# Fitting a Nanobody to a Greasy Helical Groove on Kinesin Light Chain

The target is kinesin light chain from the alga *Emiliania huxleyi*, possibly one domain of it. Kinesin light chains help the kinesin motor recognise its cargo.

Target sequence: MQKHGHPDIATALNNLADTCYLQGALEEAERLQRELWSFQRERLGDGHPQTLKVMGILLPVTLTAQGRFAEAMGLCSEAGSQMDEHLGEMHPHTIAAAALREVLAAHALYSAPPPI

The binder is a nanobody, a single antibody domain that reaches its target mainly through three loops, CDR1, CDR2 and CDR3. Residues are numbered sequentially along each chain shown.

Starting binder sequence: EVQLVESGGGLVQAGGSLRLSCAASGSIFSMSVMGWYRQAPGKQRVVVASIFSSGRIQYSNSVKGRFTISRDNAKNTVYLQMNSLKPEDTAVYYCWLWLSPYFEYWGQGTQVTVSS

Predicted complex (target, then binder):
């Protein structure tokens, strides 16, 4: 019904951020992900699966690639708590956030590398 | 490149058992999450069980107490022991490996059919 409204904007921001991340333009990816997070929060609310995905998975992965481990852990942990509450422990986003927290706690290098 | 190869599916009578295996080839990540999803005809792919690098395990309610997931990091293999099988467990079972939202891998699937 609303094919050209807010879903198109969110999809465009997400696709561009993904492209920037994979090309190694991490600062631009972060900027776009923060814009997407703000857009989804206002449109869908703080506890919505799409909002929590940006906050707790996408943005923390970009921050991890930048070496900003403490900030990534903070966002991933806060969003993970909200995912447990709103989505449940078996939801794909909740599982992904938990996996990322394990990576961050170990200070591992298994986060997605930028494209060469 | 990570590749996932499932084995162990087949036809079994209700009440029977099957053991699924999934071997990961290529670069091996001890920090990954591995697991099993299933897709019954006409339904969405859903999580069955996951096992984190820490050894933490989660099961869907429908299989808890009947299925056991385990992991052998030396062999880069995840297993799913399926006991007390029911016709409702009939599905294609997919092995899953998650490193990040950008590096997620799936096997081609193995059919499990439980006859009454």
């Amino acid at each position: 019904m609303q094919k050209h409204g807010h879903p198109d904007i969110a999809t465009a921001l997400n696709n561009l951020a993904d492209t920037c991340y994979l090309q190694g333009a991490l600062e631009e990816a972060e900027r776009l992900q923060r814009e997407l997070w703000s857009f989804q929060r206002e449109r869908l609310g703080d506890g919505h699966p799409q909002t929590l995905k940006v906050m707790g998975i996408l943005l923390p992965v970009t921050l991890t690639a930048q070496g900003r481990f403490a900030e990534a852990m903070g966002l991933c942990s806060e969003a993970g708590s909200q995912m447990d509450e709103h989505l449940g422990e078996m939801h794909p986003h909740t599982i992904a956030a938990a996996a990322l927290r394990e990576v961050l706690a170990a200070h591992a290098l298994y986060s997605a590398p930028p494209p060469i | 490149e990570v590749q996932l190869v499932e084995s162990g599916g087949g036809l079994v009578q209700a009440g029977g058992s099957l053991r699924l295996s999934c071997a990961a080839s290529g670069s091996i990540f001890s920090m990954s999450v591995m697991g099993w999803y299933r897709q019954a005809p006409g339904k969405q792919r859903v999580v069955v069980a996951s096992i984190f690098s820490s050894g933490r395990i989660q099961y869907s309610n429908s299989v808890k107490g009947r299925f056991t997931i385990s992991r052998d990091n030396a062999k880069n293999t995840v297993y799913l022991q399926m006991n007390s099988l029911k016709p409702e467990d009939t599905a294609v079972y997919y092995c899953w490996l998650w490193l990040s939202p950008y590096f997620e891998y799936w096997g081609q699937g193995t059919q499990v059919t439980v006859s009454s």

The site poses a mixed chemical problem. Much of it is greasy helix surface: target Leu22, Ile57, Leu58, Val61, Ile95, Ala98 and Ala99. Yet acids sit among these residues, notably target Asp18 and Glu102. A binder must bury oily side chains while also satisfying those charges. In the starting model, CDR3 covers the leucine and isoleucine patch, while CDR2 lies over the alanines and Glu102.

All structures and all binding outcomes here are computed predictions; none has been measured.

## 1. Ser50Asn + Phe52Met + Ser100Gln

This design makes three replacements in the starting binder. In CDR2, Ser50 lightly touches target Ile95, and Phe52 lies against target Ala98, Ala99 and Glu102. In CDR3, Ser100 has no steady contact.

Under the Ser50Asn + Phe52Met + Ser100Gln variant, interaction with the target is predicted to be disfavoured, so the starting binder remains the working design. The model gives no dependable placement for the new side chains. Losing the flat aromatic ring of Phe52 may contribute, but the three replacements cannot be separated.

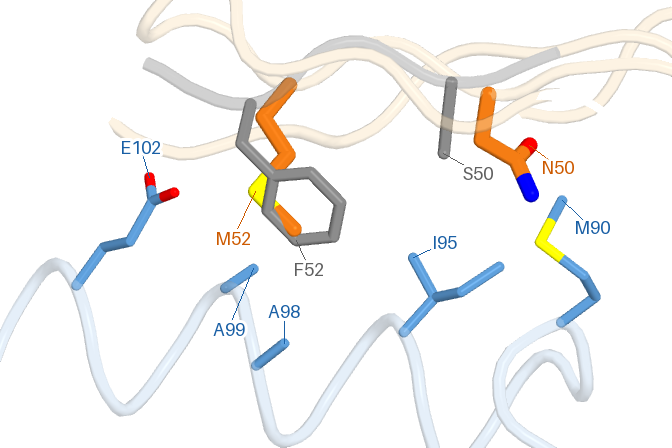
Ser50Asn and Phe52Met near target Met90, Ile95, Ala98, Ala99 and Glu102, with the old side chains gray, the new ones orange and the target's residues blue. Dashes in these pictures mark polar contacts in a single prediction; the text follows the consensus of the predictions, so the two can differ.

## 2. Ser54Asn

Ser54, in CDR2, hydrogen-bonds to target Glu102. Asparagine is also polar and can form hydrogen bonds, but it is larger.

Predicted binding verdict, Ser54Asn in the binder: worsened. The working design is unchanged. No trustworthy pose shows where Asn54 goes; the likeliest inference is that the extra bulk disturbs a spot that suits a small side chain.

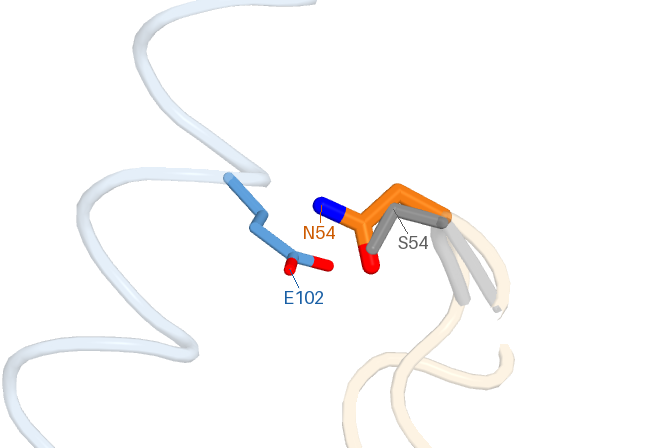
Ser54Asn beside target Glu102, with the variant laid onto the earlier design's pose.

## 3. Tyr102Arg

Tyr102, in CDR3, hydrogen-bonds to target Asp18 and rests its ring against Asp18, Tyr21, Leu22 and Val61. Arginine brings a positive charge that could attract Asp18, but no aromatic ring.

Once the Tyr102Arg variant is adopted, the binder is expected to bind the target more loosely, and the starting binder stays in place. The new contacts cannot be read reliably. Attraction to one acid probably doesn't repay the loss of a ring among greasy neighbours.

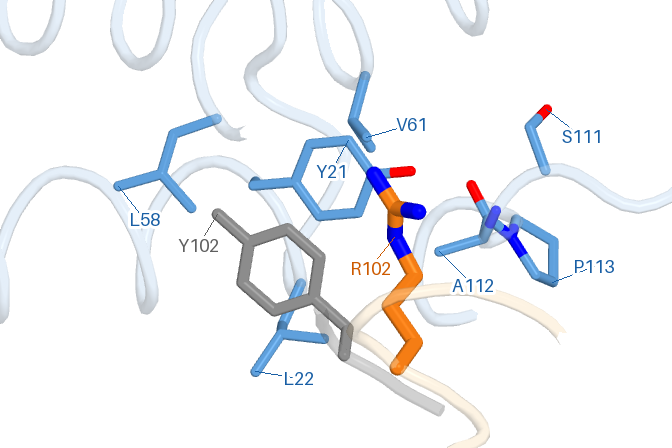
Tyr102Arg near target Tyr21, Leu22, Leu58 and Val61, with the variant laid onto the earlier design's pose.

## 4. Ser100Asn

Ser100, in CDR3, makes no steady contact with the target, though it lies close to residues that do. This design replaces it alone, with a larger polar side chain.

Under the Ser100Asn variant, interaction with the target is predicted to be disfavoured, and the working design does not change. With no firm pose for Asn100 and no contact lost from Ser100, the contacts don't explain the result.

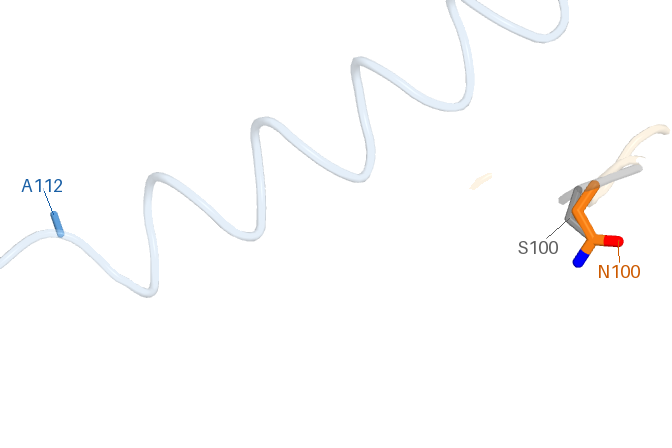
Ser100Asn, with target Ala112 drawn nearby.

## 5. Phe29Leu

Phe29, in CDR1, has no steady contact with the target. Leucine keeps the position greasy but is smaller and not aromatic.

Predicted binding verdict, Phe29Leu in the binder: improved. Leu29 is carried forward in a new working design. It makes no steady contact either; the changes appear elsewhere. Binder Val33 now also reaches target Ile95, and binder Arg56 forms a salt bridge with target Glu102, while binder Met31 loses target Ala106. The benefit is therefore probably indirect, through a small shift in how the binder sits.

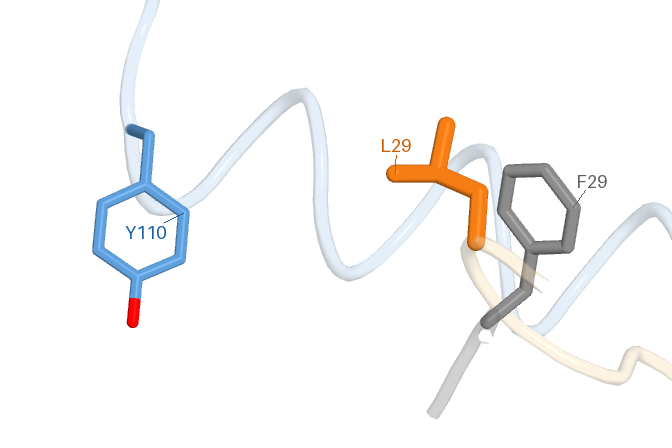
Phe29Leu in CDR1, with target Tyr110 drawn nearby.

## 6. Arg56Gly

In the working design, CDR2 residue Arg56 pairs its positive charge with target Glu102. Glycine has no side chain to offer in its place.

Once the Arg56Gly variant is adopted, the binder is predicted to bind the target much more loosely. Arg56 stays. Gly56 has no well-defined pose, but the simplest inference is that losing the salt bridge leaves the acid poorly satisfied.

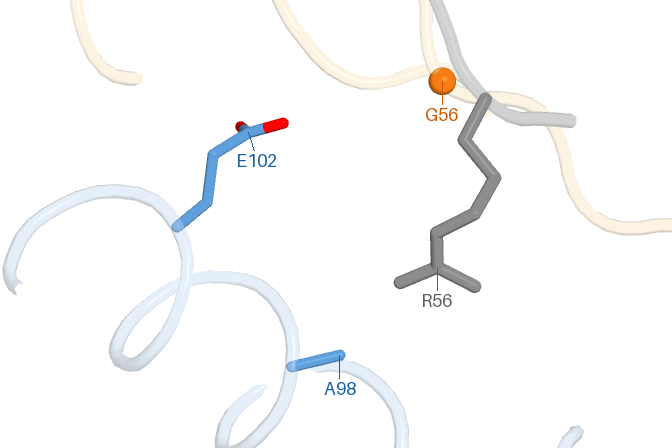
Arg56Gly near target Ala98 and Glu102.

## 7. Phe52Leu + Ser53Thr + Ser54Lys

Three neighbours in CDR2 change together. Phe52 now lies against target Ile95, Ala98, Ala99 and Glu102; Ser53 only grazes Glu102; Ser54 hydrogen-bonds to Glu102 through both its backbone and its side chain.

Under the Phe52Leu + Ser53Thr + Ser54Lys variant, interaction with the target is predicted to be strongly disfavoured, and the working design holds. The modelled positions are too uncertain to interpret. Lysine's positive charge might be expected to suit Glu102, so lost aromatic surface or added bulk may outweigh it, but nothing here isolates either.

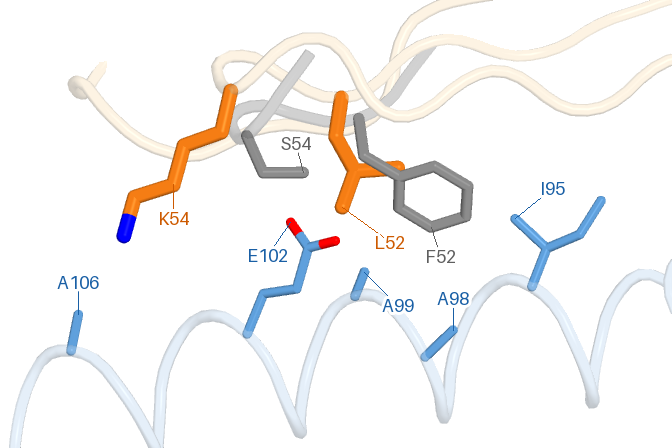
Phe52Leu and Ser54Lys near target Ile95, Ala98, Ala99, Glu102 and Ala106, with the variant laid onto the earlier design's pose.

## 8. Tyr102Asp

Tyr102 still hydrogen-bonds to target Asp18 and covers Asp18, Tyr21 and Leu22. Aspartate is smaller and negatively charged.

Predicted binding verdict, Tyr102Asp in the binder: much worsened. Tyr102 is kept. No clear pose emerges for Asp102, but a second negative charge near Asp18 should repel it, and the ring is gone as well.

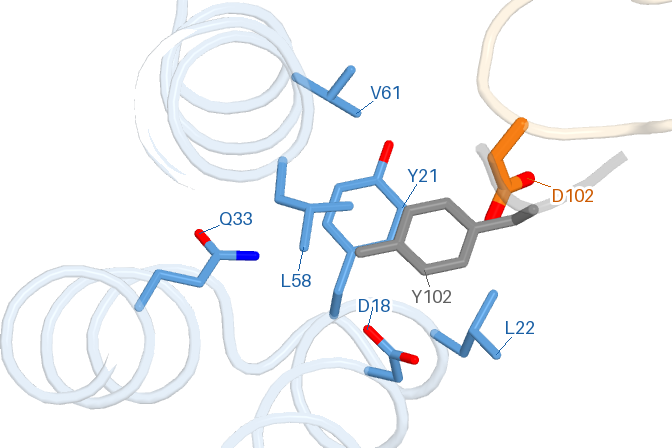
Tyr102Asp near target Asp18, Tyr21, Leu22 and Val61, with the variant laid onto the earlier design's pose.

## 9. Ser53Arg

Ser53, in CDR2, only grazes target Glu102. Arginine is far longer and positively charged.

Once the Ser53Arg variant is adopted, the binder is predicted to bind the target more tightly. The working design now carries Leu29 and Arg53. The new side chain lightly touches target Glu102, Val103 and Ala106. Its longer reach, with a charge opposite to that of Glu102, may help, though such light contacts are modest evidence.

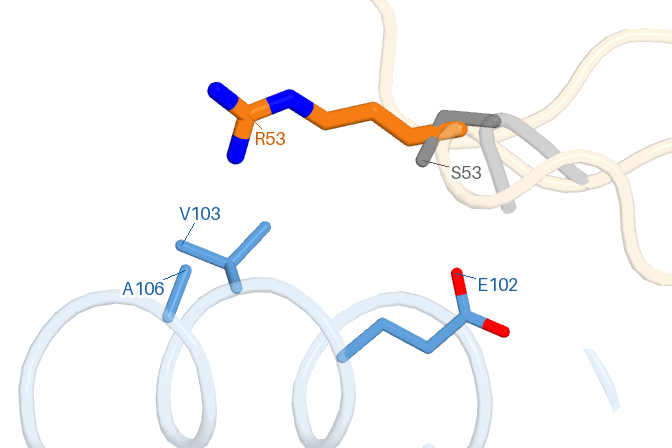
Ser53Arg near target Glu102, Val103 and Ala106.

## 10. Phe52Leu + Arg53His + Pro101Ser

Phe52 covers target Ile95, Ala98, Ala99 and Glu102, and Arg53 lightly touches Glu102, Val103 and Ala106. In CDR3, Pro101 sits against target Ile57, Leu58 and Val61.

Under the Phe52Leu + Arg53His + Pro101Ser variant, interaction with the target is predicted to be strongly disfavoured, so nothing is carried forward. The model cannot settle the replaced residues. Polar serine is a poor match for the greasy patch under Pro101, which may be part of the cause, but the shares remain unknown.

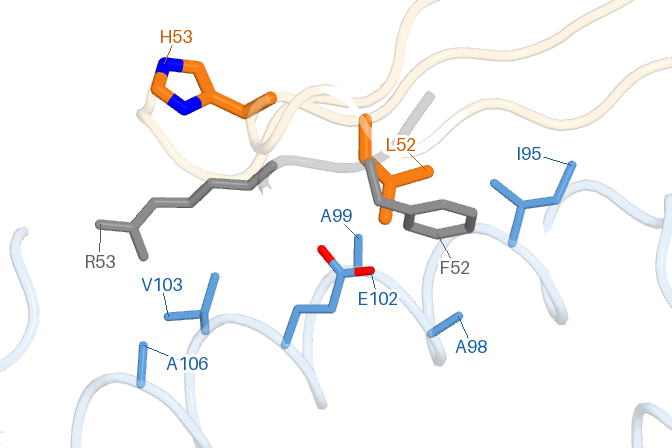
Phe52Leu and Arg53His near target Ile95, Ala98, Ala99, Glu102, Val103 and Ala106.

## 11. Phe52Tyr + Gln58Trp + Trp98Phe

All three replacements introduce aromatic residues. Phe52 keeps its contacts with target Ile95, Ala98, Ala99 and Glu102; Gln58, in CDR2, rests on target Met90; Trp98, in CDR3, covers target Ile57, Ala96 and Ala99.

Predicted binding verdict, Phe52Tyr + Gln58Trp + Trp98Phe in the binder: much worsened. The working design stands. There is no solid pose to compare. Keeping rings in place is evidently not enough in the prediction; altered size and polarity may matter, without any one replacement being singled out.

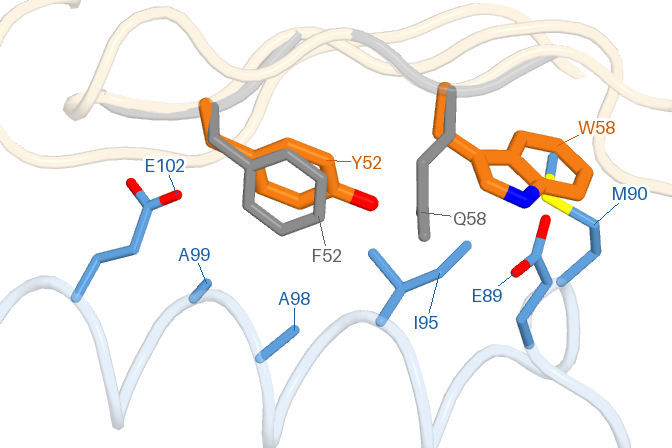
Phe52Tyr and Gln58Trp near target Glu89, Met90, Ile95, Ala98, Ala99 and Glu102, with the variant laid onto the earlier design's pose.

## 12. Leu29Phe

This design returns CDR1 position 29 to the starting residue while keeping Arg53. Leu29 has no steady contact with the target.

Once the Leu29Phe variant is adopted, the binder is predicted to bind the target much more loosely, and Leu29 remains. Phe29 has no reliable placement. With no direct contact to lose, the likely inference is again an indirect effect, in which the larger ring suits the binder's own loop less well.

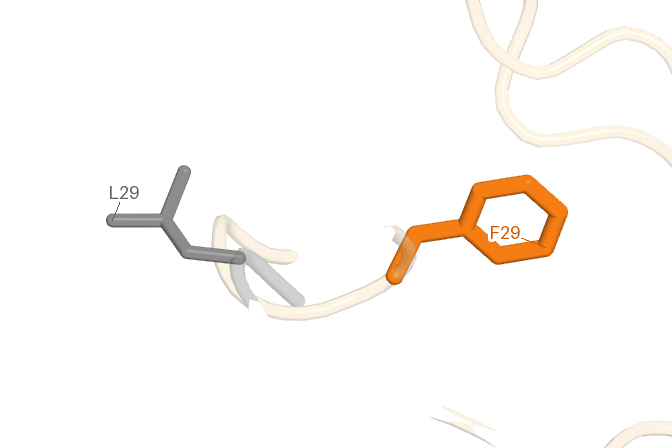
Leu29Phe, laid onto the earlier design's pose, with no target residue close enough to be drawn.

## 13. Ile28Val + Met31Leu + Arg53Ala

Ile28 and Met31, both in CDR1, have no steady contact in the working design. Arg53 lightly touches target Glu102, Val103 and Ala106.

Under the Ile28Val + Met31Leu + Arg53Ala variant, interaction with the target is predicted to be strongly disfavoured, and all three residues revert. Val28 and Leu31 still make no steady contact, Ala53 grazes only Glu102, and framework residue Val47 loses target Ile95. These losses look small beside the large predicted drop, and the contacts do not show which replacement is responsible.

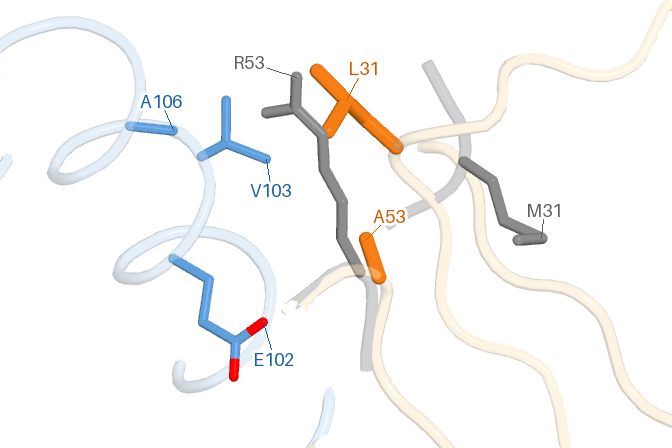
Met31Leu and Arg53Ala near target Glu102, Val103 and Ala106.

## 14. Gln58Met

Gln58, in CDR2, lies against target Met90. Methionine is similar in length but swaps a polar end for a greasy one.

Predicted binding verdict, Gln58Met in the binder: worsened. Gln58 stays. Met58 keeps Met90 and adds target Glu89, so contact alone does not account for the result. A nonpolar side chain may simply be a poor neighbour for charged Glu89.

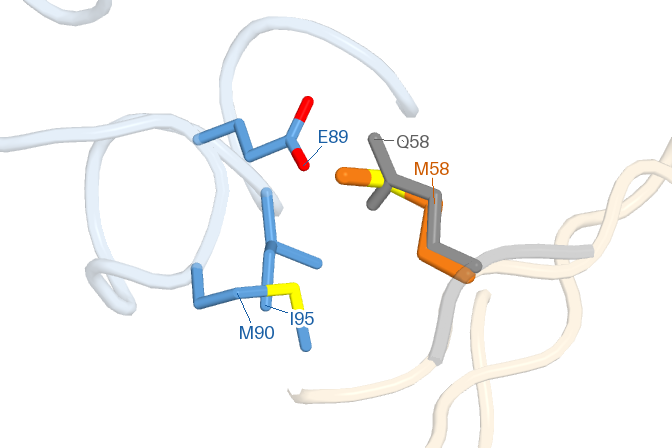
Gln58Met near target Glu89, Met90 and Ile95.

## 15. Ser54Arg

Ser54 hydrogen-bonds to target Glu102 through its backbone and its side chain. Arginine offers an opposite charge to the same acid, with much more bulk.

Once the Ser54Arg variant is adopted, the binder is predicted to bind the target much more loosely, so Ser54 is retained. Arg54 cannot be placed with any certainty. As with asparagine here, size is the likelier obstacle, since charge alone should favour Glu102.

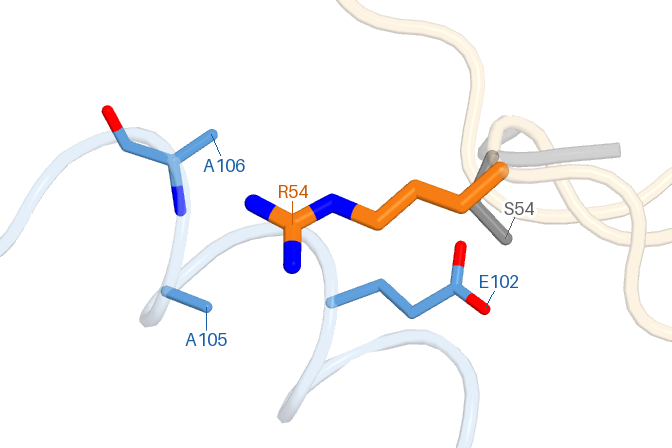
Ser54Arg near target Glu102, Ala105 and Ala106.

## 16. Tyr102Asn

Tyr102 keeps its hydrogen bond to target Asp18 and its packing on Asp18, Tyr21 and Leu22. Asparagine can still hydrogen-bond, but it is small and has no ring.

Under the Tyr102Asn variant, interaction with the target is predicted to be strongly disfavoured, leaving the working design as it was. The pose of Asn102 is unclear. Polarity without aromatic surface seems insufficient beside Tyr21 and Leu22.

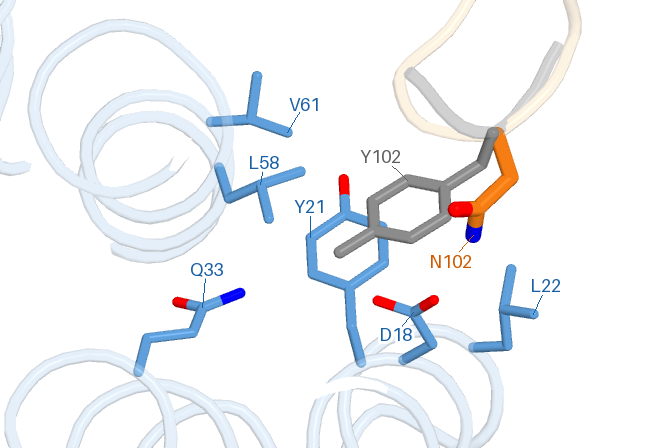
Tyr102Asn near target Asp18, Tyr21, Leu22 and Val61, with the variant laid onto the earlier design's pose.

## 17. Ser32Gly + Met34Val + Arg53Ala

In CDR1, Ser32 lightly touches target Ala99 and Val103, while Met34 has no steady contact. In CDR2, Arg53 grazes target Glu102, Val103 and Ala106. All three replacements are smaller than the originals.

Predicted binding verdict, Ser32Gly + Met34Val + Arg53Ala in the binder: improved. The working design now has Leu29, Gly32, Val34 and Ala53. Gly32 and Val34 make no steady contact, and Ala53 touches only Glu102, lightly. Direct contacts therefore don't explain the gain. Reduced bulk may help the loops settle, but the credit cannot be divided.

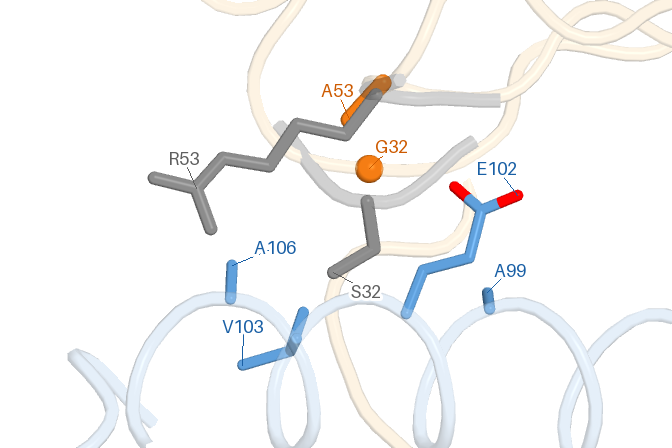
Ser32Gly and Arg53Ala near target Ala99, Glu102, Val103 and Ala106.

## 18. Tyr102Trp

Tyr102 hydrogen-bonds to target Asp18 and packs on Asp18, Tyr21, Leu22 and Val61. Tryptophan is also aromatic and can form a hydrogen bond, but it is bulkier.

Once the Tyr102Trp variant is adopted, the binder is predicted to bind the target more loosely, and Tyr102 stays. Trp102 shows the same hydrogen bond and the same packing partners, so the contacts don't explain the loss. Its larger ring may fit less comfortably.

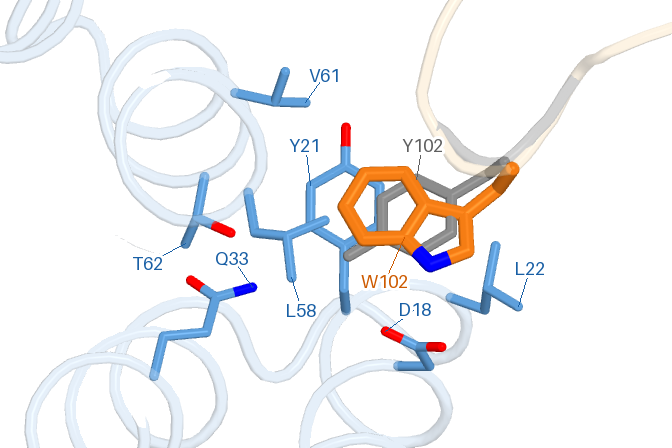
Tyr102Trp near target Asp18, Tyr21, Leu22 and Val61.

## 19. Ala53Pro + Tyr59Phe + Tyr102Ser

In CDR2, Ala53 grazes target Glu102 and Tyr59 grazes target Met90. In CDR3, Tyr102 holds its hydrogen bond to Asp18 and its packing on Asp18, Tyr21, Leu22 and Val61.

Under the Ala53Pro + Tyr59Phe + Tyr102Ser variant, interaction with the target is predicted to be strongly disfavoured, and the working design keeps its residues. The replacements have no dependable pose. Serine's lack of a ring at position 102 is a plausible contributor, though the bundle hides its share.

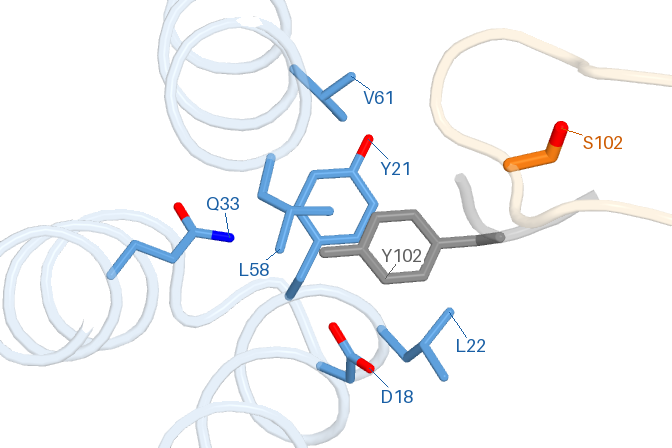
Tyr102Ser near target Asp18, Tyr21, Leu22 and Val61.

## What this target wants from a binder

The best design overall is the one reached with Ser32Gly + Met34Val + Arg53Ala. It differs from the starting binder by Phe29Leu, Ser32Gly, Met34Val and Ser53Ala, and is predicted to bind far better.

Final binder sequence: EVQLVESGGGLVQAGGSLRLSCAASGSILSMGVVGWYRQAPGKQRVVVASIFASGRIQYSNSVKGRFTISRDNAKNTVYLQMNSLKPEDTAVYYCWLWLSPYFEYWGQGTQVTVSS

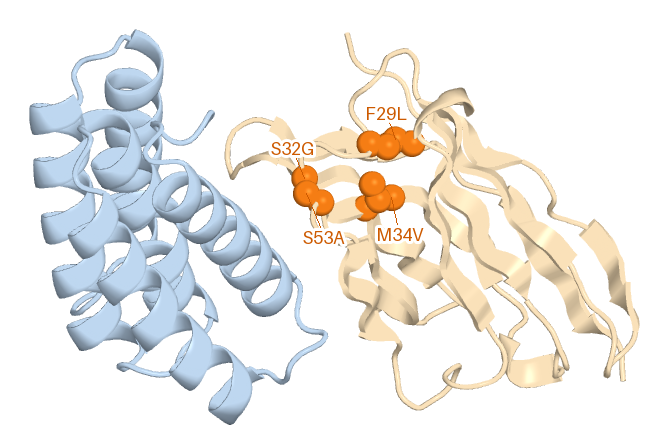
The whole final complex, with the target pale blue, the binder pale orange, and the side chains that differ from the start shown as orange spheres.

The predictions favor tyrosine at binder position 102, where a ring meets target Tyr21, Leu22 and Val61 and a hydrogen bond reaches Asp18. Arginine, aspartate, asparagine and tryptophan each rank lower there on their own, so neither polarity nor an aromatic ring is sufficient alone.

Around target Glu102, they favor a division of labour: Arg56 supplies the positive charge, and small Ser54 supplies hydrogen bonds. Removing Arg56 is costly in the prediction. Asparagine or arginine at position 54 also ranks lower, so bulk there is best avoided, even when its charge looks suitable.

The greasy surface appears to want Phe52 over target Ile95, Ala98 and Ala99, Trp98 over Ile57, Ala96 and Ala99, and Pro101 over Ile57, Leu58 and Val61. This advice is softer, because these positions changed only in company. Beside target Met90, polar Gln58 is favored over methionine.

Residues with little or no contact matter too. Leucine is favored over phenylalanine at position 29 in both directions tested, and serine over asparagine at position 100. Position 53 depends on its surroundings: arginine improves on serine, yet alanine appears in both a losing and a winning combination. The predictions therefore favor keeping the main contacts, testing loop changes singly where possible, and not judging a replacement by its contacts alone.